# Side-chain changes in a minibinder for an F420-dependent reductase

The starting design is a 64-residue minibinder with four strands followed by a helix, modelled against coenzyme F420-dependent N5,N10-methylene tetrahydromethanopterin reductase.

Target sequence: MKFQLLDIIPFYANPLTGEQVSPADRFAQTVEAAVRAEELGFDAVSVGERHAGRFLSSSPTVVLGAIAARTSRVRLNSGVTVLSVLDPVRVAEDYATIDQLSRGRVELTIGKGNEVAQFPLFGLEIDDQWELLAEKYELLRALWRTEELDWPGGEFTRPLRATTTLPRPFDGPPRVWHGSATTLFSAALAARHGDPLFSANAIQPLQNYGVLVDHYRDEYARHGHDPRTAYVGAGAGALFLADTSQEAIEQYGPVYEAIVAATNVPGNNTPFRDIHHAVAEGPALVGTAQQIIDKIGTFHNRLGHDLQSVSLPTTVPFAQQLEILERFATEVIPVLRRELPTTLWTDADPAGARPSGGAAEERAAPALAGAAP

Starting design: PFYDVAYVNDDGERIKIEVYKNEDDPEGTFTAYVEDSDGEITEMILSPLQLLVFLMIIDFMSMF

Predicted starting complex, target first:
């Protein structure tokens, strides 16, 4: 199993304490956690994208650039690039730039975006979100695969004549994952292009995500793609690791009560009706290291996923979040890496065996040897 | 508002949420107003911790 740390960079006062760090400190926390995750043996880091609401993640490429400069091995991913509201030319340029800076460490996860206010901000209508995604992804693919591109245009893209975006990606087009909650459209789009799927697996019962992954694999094979390249990533709910099951429940217990309140909100399609359902069948990673190992094993038994993504709990101070990160990396990752092997980002991965991080010493020898400590 | 969002859920339904701090409440509660796609408004009173988890769930639902 490969492991990813995700930060969507929410930014509002803590309802419990009334405290809010500065924007500069919030970005510093994102970068510090990513650097620490690499040191601890995480395989990837991911930054979310939002153009409305209480988030600082409006420019994930800028944040990923900062992370790229301070890391040498981790894959650099988005979770998710809101391609529907972006210019594919700018997306092609920015991610190729990060890919060059990182010597081929870019992974890209695309999505339509669900937040209404971000669409009119870019002169767009959310009702077009799926058509925007599909057309803009065709252009993004073409920009990375063709120099002097002639693009005829479409409903949402303008014609291009003899267009070459610079820089080019480091070693061919970056891998593009498709973010998916419970909607078949993203699974179908990913399968059509022979791209990997990223299942949210964050708020609903595992079976709902499992049905979607099954559909993706069936469609992937129907399009004639090699099933060995049908990689699946999955998220998780809350992460809270403690020494004992009792301690985990006591520290996280108030969160379980709030889950019940949240399930009574109109428009919340989370099927959990009480705390017992949310704990037993929900995607939360709460408990001892062994309980978390067993839960991710349960996810893998249903999803067969290659990449497990986790987020740090915002309910505790940042120092405690880093302690949880360290314990997850030392007590959980080594077990699941051994027991649930994947070809993702190995020499057996047809698209993911890109030289990165580990070759930085060879590249650094002429220039960085003169700048060495 | 303390928090606000408008998003489209997985069923294609437009949801609008506004949250206000109850300034004169010694328990420090919040009031959430949730407008569904039919324009019907549901009012909820949330503790600070209930609001934190509520916002986390809404943030994930509006991510994709």
């Amino acid at each position: 199993m490969k492991f990813q740390l995700l930060d969507i960079i929410p930014f509002y006062a803590n309802p419990l304490t009334g405290e809010q760090v500065s924007p500069a400190d919030r970005f510093a926390q994102t970068v510090e956690a990513a650097v620490r995750a690499e040191e601890l043996g995480f395989d990837a880091v991911s930054v979310g994208e939002r153009h409305a609401g209480r988030f600082l993640s409006s420019s994930p490429t800028v944040v990923l650039g900062a992370i790229a400069a301070r890391t040498s091995r981790v894959r650099l991913n988005s979770g998710v690039t809101v391609l529907s509201v972006l210019d594919p030319v700018r997306v092609a340029e920015d991610y190729a730039t990060i890919d060059q800076l990182s010597r081929g460490r870019v992974e890209l996860t695309i999505g339509k975006g669900n937040e209404v206010a971000q669409f009119p901000l870019f002169g767009l209508e959310i009702d077009d979100q799926w058509e925007l995604l599909a057309e803009k992804y065709e252009l993004l693919r073409a920009l990375w695969r063709t120099e002097e591109l002639d693009w005829p245009g479409g409903e949402f893209t303008r014609p291009l004549r003899a267009t070459t975006t610079l820089p080019r990606p480091f070693d061919g087009p970056p891998r593009v994952w498709h973010g998916s909650a419970t909607t078949l459209f993203s699974a179908a789009l990913a399968a059509r292009h022979g791209d990997p799927l990223f299942s949210a697996n964050a708020i609903q019962p595992l079976q709902n995500y499992g049905v979607l992954v099954d559909h993706y694999r069936d469609e992937y094979a129907r399009h004639g793609h090699d099933p060995r390249t049908a990689y699946v990533g999955a998220g998780a709910g809350a992460l809270f690791l403690a020494d004992t099951s009792q301690e985990a429940i006591e520290q996280y217990g108030p969160v379980y009560e709030a889950i019940v309140a949240a399930t009574n909100v109109p428009g919340n399609n989370t099927p959990f009706r009480d705390i017992h359902h949310a704990v037993a069948e929900g995607p939360a990673l709460v408990g001892t290291a062994q309980q978390i190992i067993d839960k991710i094993g349960t996810f893998h038994n249903r999803l067969g996923h290659d990449l497990q993504s986790v987020s740090l709990p915002t309910t505790v101070p940042f120092a405690q979040q880093l302690e949880i990160l360290e314990r997850f990396a030392t007590e959980v990752i080594p077990v699941l890496r051994r027991e649930l092997p994947t070809t993702l980002w190995t020499d057996a991965d047809p698209a993911g065996a890109r030289p990165s991080g580990g070759a930085a010493e060879e590249r650094a020898a002429p220039a960085l040897a003169g700048a060495a400590p | 508002p303390f928090y606000d969002v408008a998003y489209v859920n997985d069923d294609g339904e437009r949801i609008k949420i506004e949250v206000y701090k109850n300034e004169d409440d010694p328990e420090g509660t919040f009031t959430a107003y949730v407008e569904d796609s039919d324009g019907e408004i549901t009012e909820m009173i949330l503790s600070p911790l209930q609001l934190l988890v509520f916002l986390m769930i809404i943030d994930f639902m509006s991510m994709f």

The binder's first strand forms backbone hydrogen bonds with target Asn114 and Val116. Its helix runs between the target loop around Pro15 and the target helix around Ala258, and its chain ends near target Val80 and Ala200. All structures and changes in binding described here are predictions, not measurements.

Each variant is made from the best design so far and compared with it. Only changes that improve on that design are carried forward.

## Phenylalanine 30 to glutamine

This variant underperforms the starting design in silico. In the binder's third strand, Phe30 rests against target Pro15, whereas glutamine finds no steady partner. Binder Phe2 also loses contact with target Ala13 and Pro15. Aromatic rings fit well against proline, so a flexible amide probably loosens this nonpolar cluster.

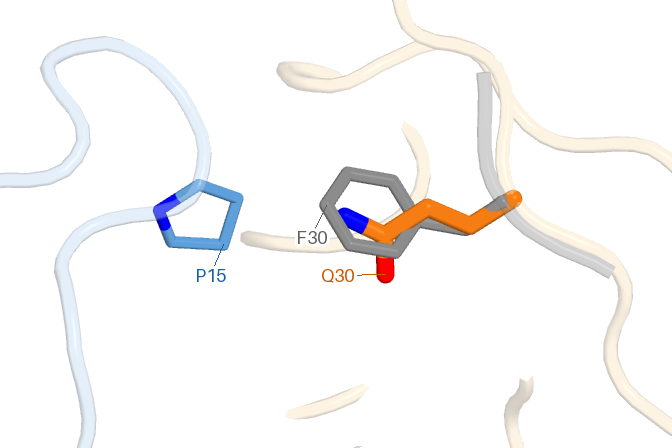
Phenylalanine 30 to glutamine beside target Pro15, with the old side chain gray, the new one orange and target residues blue. In every panel, a dashed line is a polar contact in that particular model; the discussion ignores those that don't recur across predictions.

## Leucine 52 to glutamate

Glutamate at this helix position is predicted to bind worse. Binder Leu52 touches target Pro15, Leu16 and Thr315, and glutamate no longer reaches Leu16. The likely cost is a charge placed in largely nonpolar surroundings, where little compensates for the water it sheds.

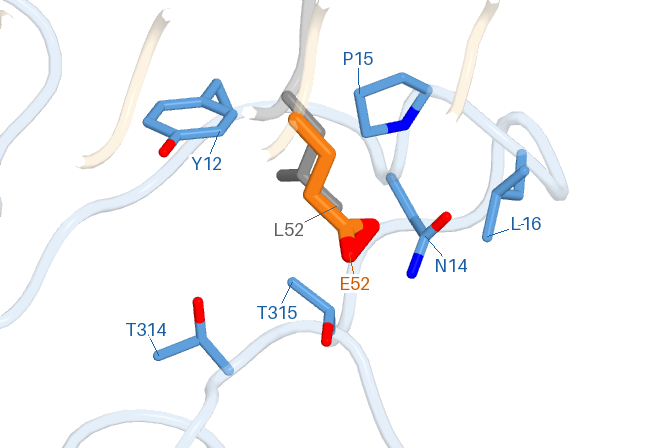
Leucine 52 to glutamate, with target Pro15, Leu16 and Thr315.

## Tyrosine 3 to aspartate, glutamine 50 to leucine, leucine 55 to alanine

Together these changes are predicted to bind far worse. Beforehand, Tyr3 in the binder's first strand meets target Tyr12 and Arg54, while helix residues Gln50 and Leu55 meet target Ala258 and Tyr12, respectively. The variant cannot be placed reliably, so its contacts are unknown. Shrinking the side chains around target Tyr12 may matter, but no single change can be blamed.

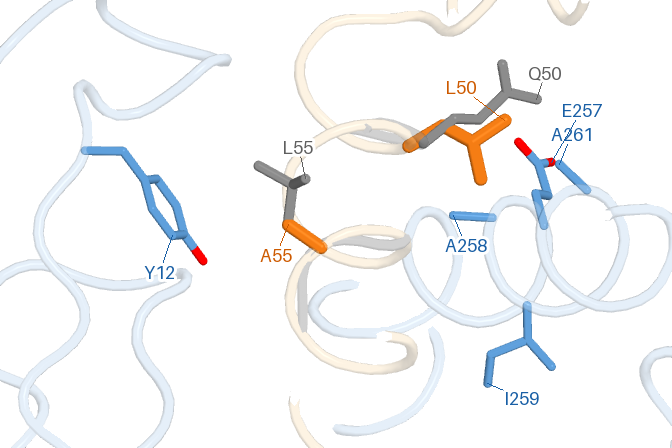
Glutamine 50 to leucine and leucine 55 to alanine, laid onto the earlier pose, with target Tyr12 and Ala258.

## Arginine 14 to isoleucine

This change outperforms the starting design in silico and is carried forward. In the binder's second strand, Arg14 forms a salt bridge with target Asp127; isoleucine instead lies against target Val116. Exposed salt bridges often contribute little because water competes for both charges, so the nonpolar contact may be a favorable trade. New contacts elsewhere, including a hydrogen bond from binder Asp11 to target Asn269, may also contribute.

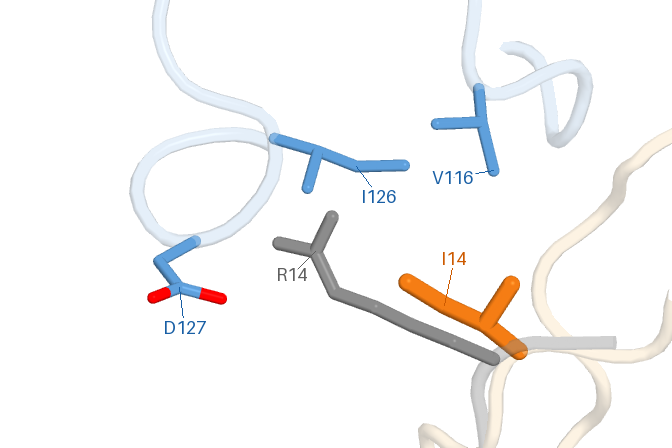
Arginine 14 to isoleucine, with target Val116, Ile126 and Asp127.

## Valine 8 to glutamate

The variant is predicted to bind worse than the best design so far. Like valine, glutamate in the first strand pairs its backbone with target Asn114 and touches Ile126. It adds a salt bridge to target Lys112 and a hydrogen bond to Gln129, but binder Val5, Tyr7 and Ile15 lose contacts. The added polar bonds apparently do not repay the disturbance to their neighbors.

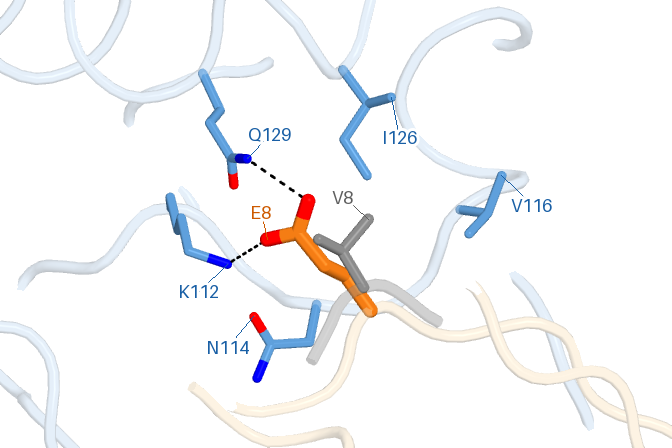
Valine 8 to glutamate, with target Lys112, Asn114, Ile126 and Gln129.

## Phenylalanine 54 to arginine

Arginine here underperforms in silico by a wide margin. From the binder helix, Phe54 covers target Ala262 and Val265. Arginine stays against Ala262 and hydrogen-bonds to its backbone, but leaves Val265, and several first-strand contacts disappear. A flexible, charged side chain seems a poor substitute for a ring on this nonpolar surface.

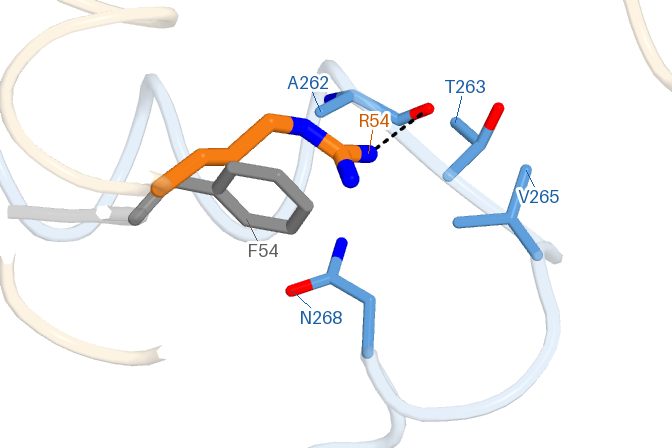
Phenylalanine 54 to arginine, with target Ala262 and Val265.

## Methionine 44 to isoleucine, serine 62 to alanine, phenylalanine 64 to alanine

Predicted binding is far worse for this combination. In the binder's fourth strand, residue 44 exchanges target Val265 for Ala262. Binder Ala62 cannot make the serine's hydrogen bond to target Arg50. Terminal Phe64 fills a pocket lined by target Val80, Gly179, Ser180, Phe198 and Ala200, while alanine only grazes nearby residues. Emptying that pocket is a plausible cause, although this variant does not isolate it.

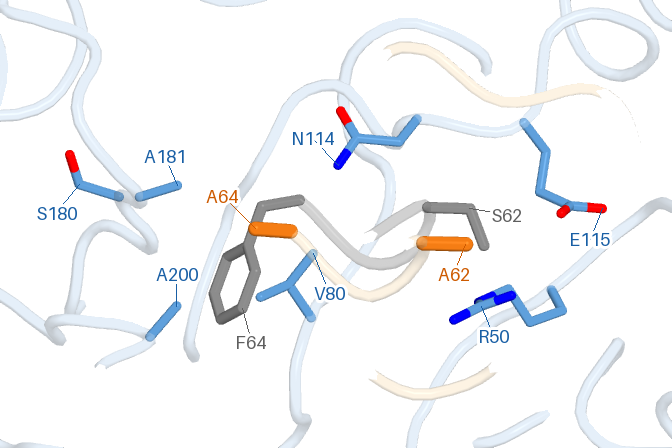
Phenylalanine 64 to alanine and serine 62 to alanine, with target Arg50, Val80 and Ala200.

## Asparagine 9 to threonine

This first-strand change underperforms in silico. Binder Asn9 hydrogen-bonds to the backbone of target Gly267, which threonine merely touches. Other contacts along that target loop rearrange, with both gains and losses. The shorter, branched side chain may be unable to position a donor as the amide does.

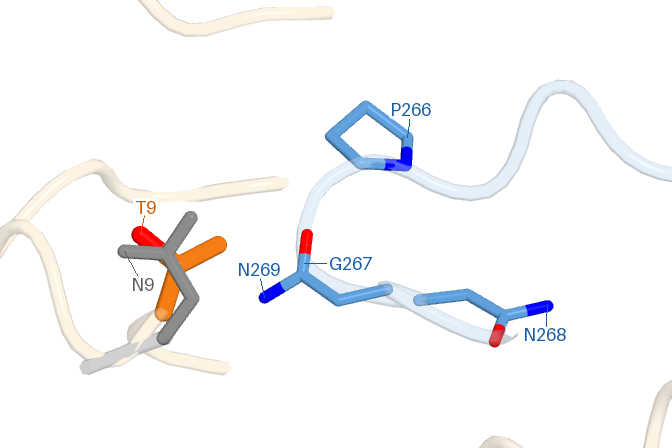
Asparagine 9 to threonine, with target Pro266 through Asn269.

## Isoleucine 14 to arginine, phenylalanine 54 to tyrosine, serine 62 to threonine

This variant is predicted to bind better and becomes the best design so far. Binder Arg14 returns, restoring its salt bridge with target Asp127 in place of the Val116 contact. Binder Tyr54 keeps a ring against target Ala262, though without the Val265 contact here, and binder Thr62 preserves the hydrogen bond to target Arg50. Binder Phe60 gains a contact with target Ser311.

Only Tyr54 and Thr62 now differ from the start, so the predicted advantage over the start belongs to that pair. Their separate contributions are unknown.

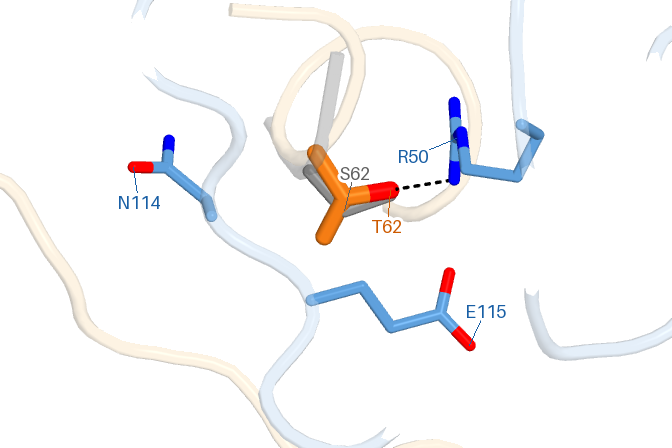
Serine 62 to threonine, with target Arg50, Asn114 and Glu115.

## Methionine 44 to tyrosine

Predicted binding is about the same, and methionine stays. Both side chains reach target Val265 from the fourth strand, and tyrosine also meets Pro266. There appears to be room for a ring, but the broader contact brings no clear benefit.

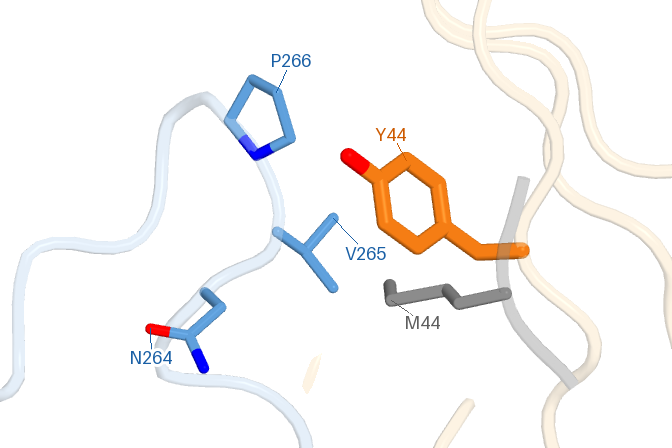
Methionine 44 to tyrosine, with target Val265 and Pro266.

## Tyrosine 7 to histidine, phenylalanine 30 to valine, leucine 52 to valine

The combination underperforms severely in silico. In the best design so far, binder Tyr7 lies against target Asn114, and binder Phe30 and Leu52 share target Pro15. The variant has no dependable placement from which to read new contacts. Shorter side chains may leave Pro15 poorly covered, but the effects cannot be separated.

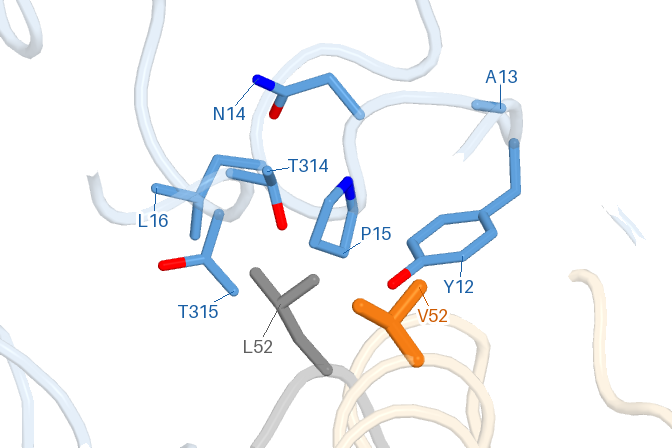
Leucine 52 to valine, with target Pro15, Leu16 and Thr315.

## Aspartate 10 to leucine, leucine 52 to tyrosine, phenylalanine 64 to glutamine

This variant is predicted to bind far worse, and its position on the target is uncertain. It removes the loop carboxylate that hydrogen-bonds to target Thr182, enlarges the side chain beside target Pro15 and Leu16, and replaces the pocket-filling terminal ring with an amide. Any of these could contribute.

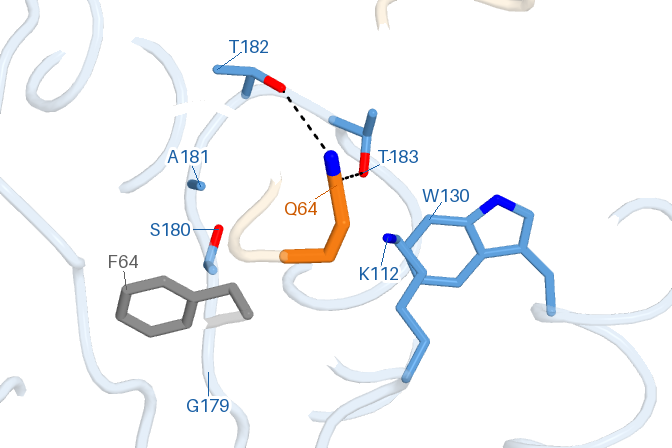
Phenylalanine 64 to glutamine, with target Lys112, Gly179 and Ser180.

## Leucine 51 to alanine

Alanine outperforms leucine in silico, and the change is carried forward. This helix position touches target Pro15 with either side chain. Elsewhere, binder Asp59 gains close contact with target Tyr12, while binder Pro48 loses contact with target Pro15. A smaller residue may let the helix settle more comfortably, though the contacts do not clearly explain the gain.

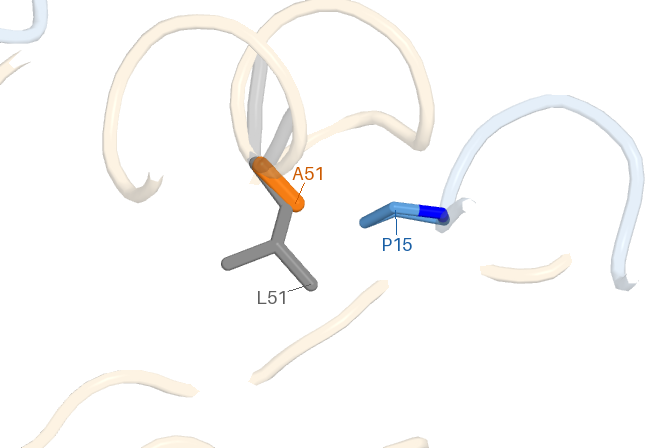
Leucine 51 to alanine beside target Pro15.

## Alanine 6 to valine

This change leaves predicted binding essentially level and is not kept. Both residues touch target Val116 and hydrogen-bond to it through the backbone. Such strand pairing needs no particular side chain, which may explain the tolerance.

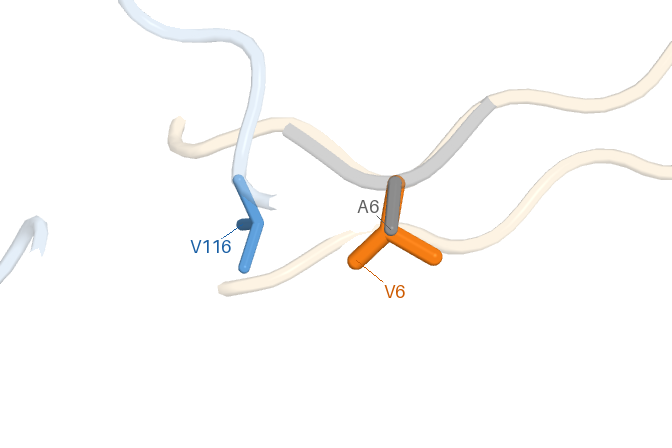
Alanine 6 to valine beside target Val116.

## Phenylalanine 2 to leucine, leucine 49 to aspartate, leucine 52 to proline

The variant is predicted to bind worse, and the binder shifts on the target. Binder position 2 loses its hold on target Ala13, Pro15 and Arg54, and binder position 49 leaves target Leu16, Pro254 and Val255. Binder Pro52 retains only target Pro15. Aspartate is ill suited to a nonpolar patch and proline can distort a helix, but the loss cannot be assigned to one change.

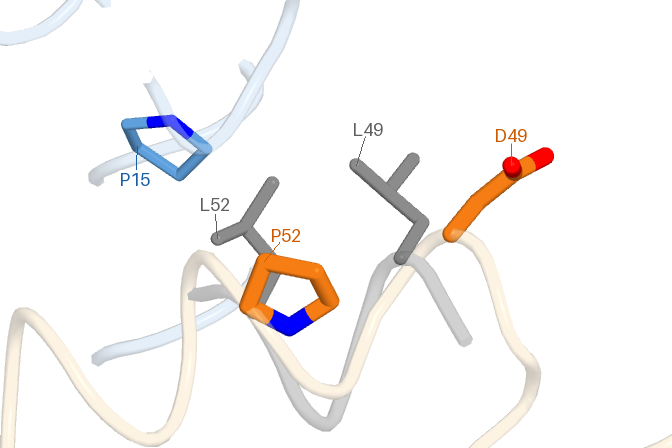
Leucine 52 to proline and leucine 49 to aspartate near target Pro15, with the old binder laid onto the new pose.

## Threonine 42 to serine

The two designs perform about equally in silico, so threonine remains. In the fourth strand, binder Thr42 touches target Pro266, while serine makes no lasting contact. That contact therefore seems to contribute little.

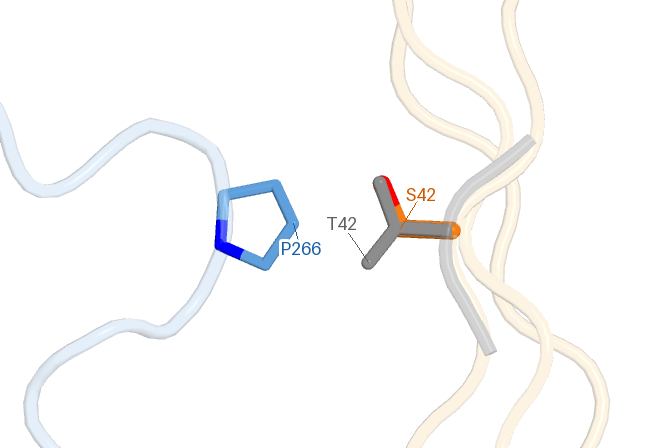
Threonine 42 to serine beside target Pro266.

## Tyrosine 7 to phenylalanine

Phenylalanine is predicted to bind about as well, and tyrosine is retained. The first-strand ring still lies against target Asn114, but the hydrogen bond to the backbone of target Gly267 goes with the hydroxyl. That bond appears dispensable.

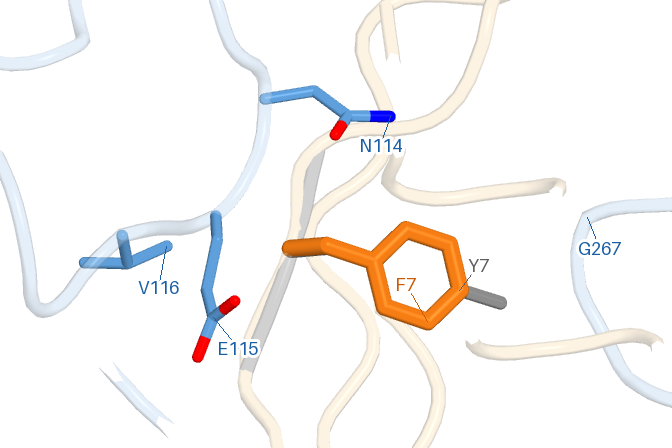
Tyrosine 7 to phenylalanine, with target Asn114 and Gly267.

## The resulting design

The best design overall is: PFYDVAYVNDDGERIKIEVYKNEDDPEGTFTAYVEDSDGEITEMILSPLQALVYLMIIDFMTMF

It differs from the start by leucine 51 to alanine, phenylalanine 54 to tyrosine and serine 62 to threonine. It is predicted to bind far better than the start, with a confidently modelled interface.

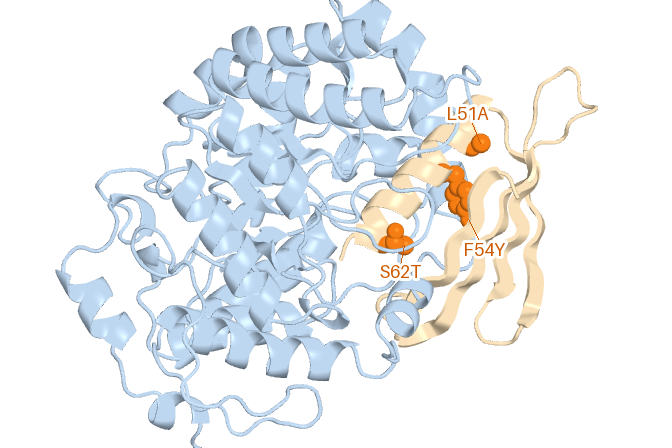
The whole final complex, with the target pale blue, the binder pale orange and the side chains that differ from the start as orange spheres.

## What this target wants from a binder

The predictions favor nonpolar side chains around target Pro15 and Leu16. Single changes support binder Phe30 and Leu52 over polar or charged replacements, and alanine over leucine at position 51. Support for binder Phe2 and Leu49 comes only from combined changes.

Farther along the binder, the favored arrangement has an aromatic residue at 54 against target Ala262, a hydroxyl at 62 for target Arg50, and phenylalanine at 64 in the pocket by target Val80 and Phe198. The last two preferences also rest on combinations. In the first strand, the predictions favor backbone pairing with target Asn114 and Val116, with binder Val8 and Asn9 retained. Binder positions 6, 7, 42 and 44 tolerate the replacements tried.

The predictions argue against glutamate at binder positions 8 and 52, arginine at 54 and glutamine at 30. Added hydrogen bonds or salt bridges bring no predicted gain in the variants that obtain them by putting a charge at position 8 or 54, where neighboring contacts are lost.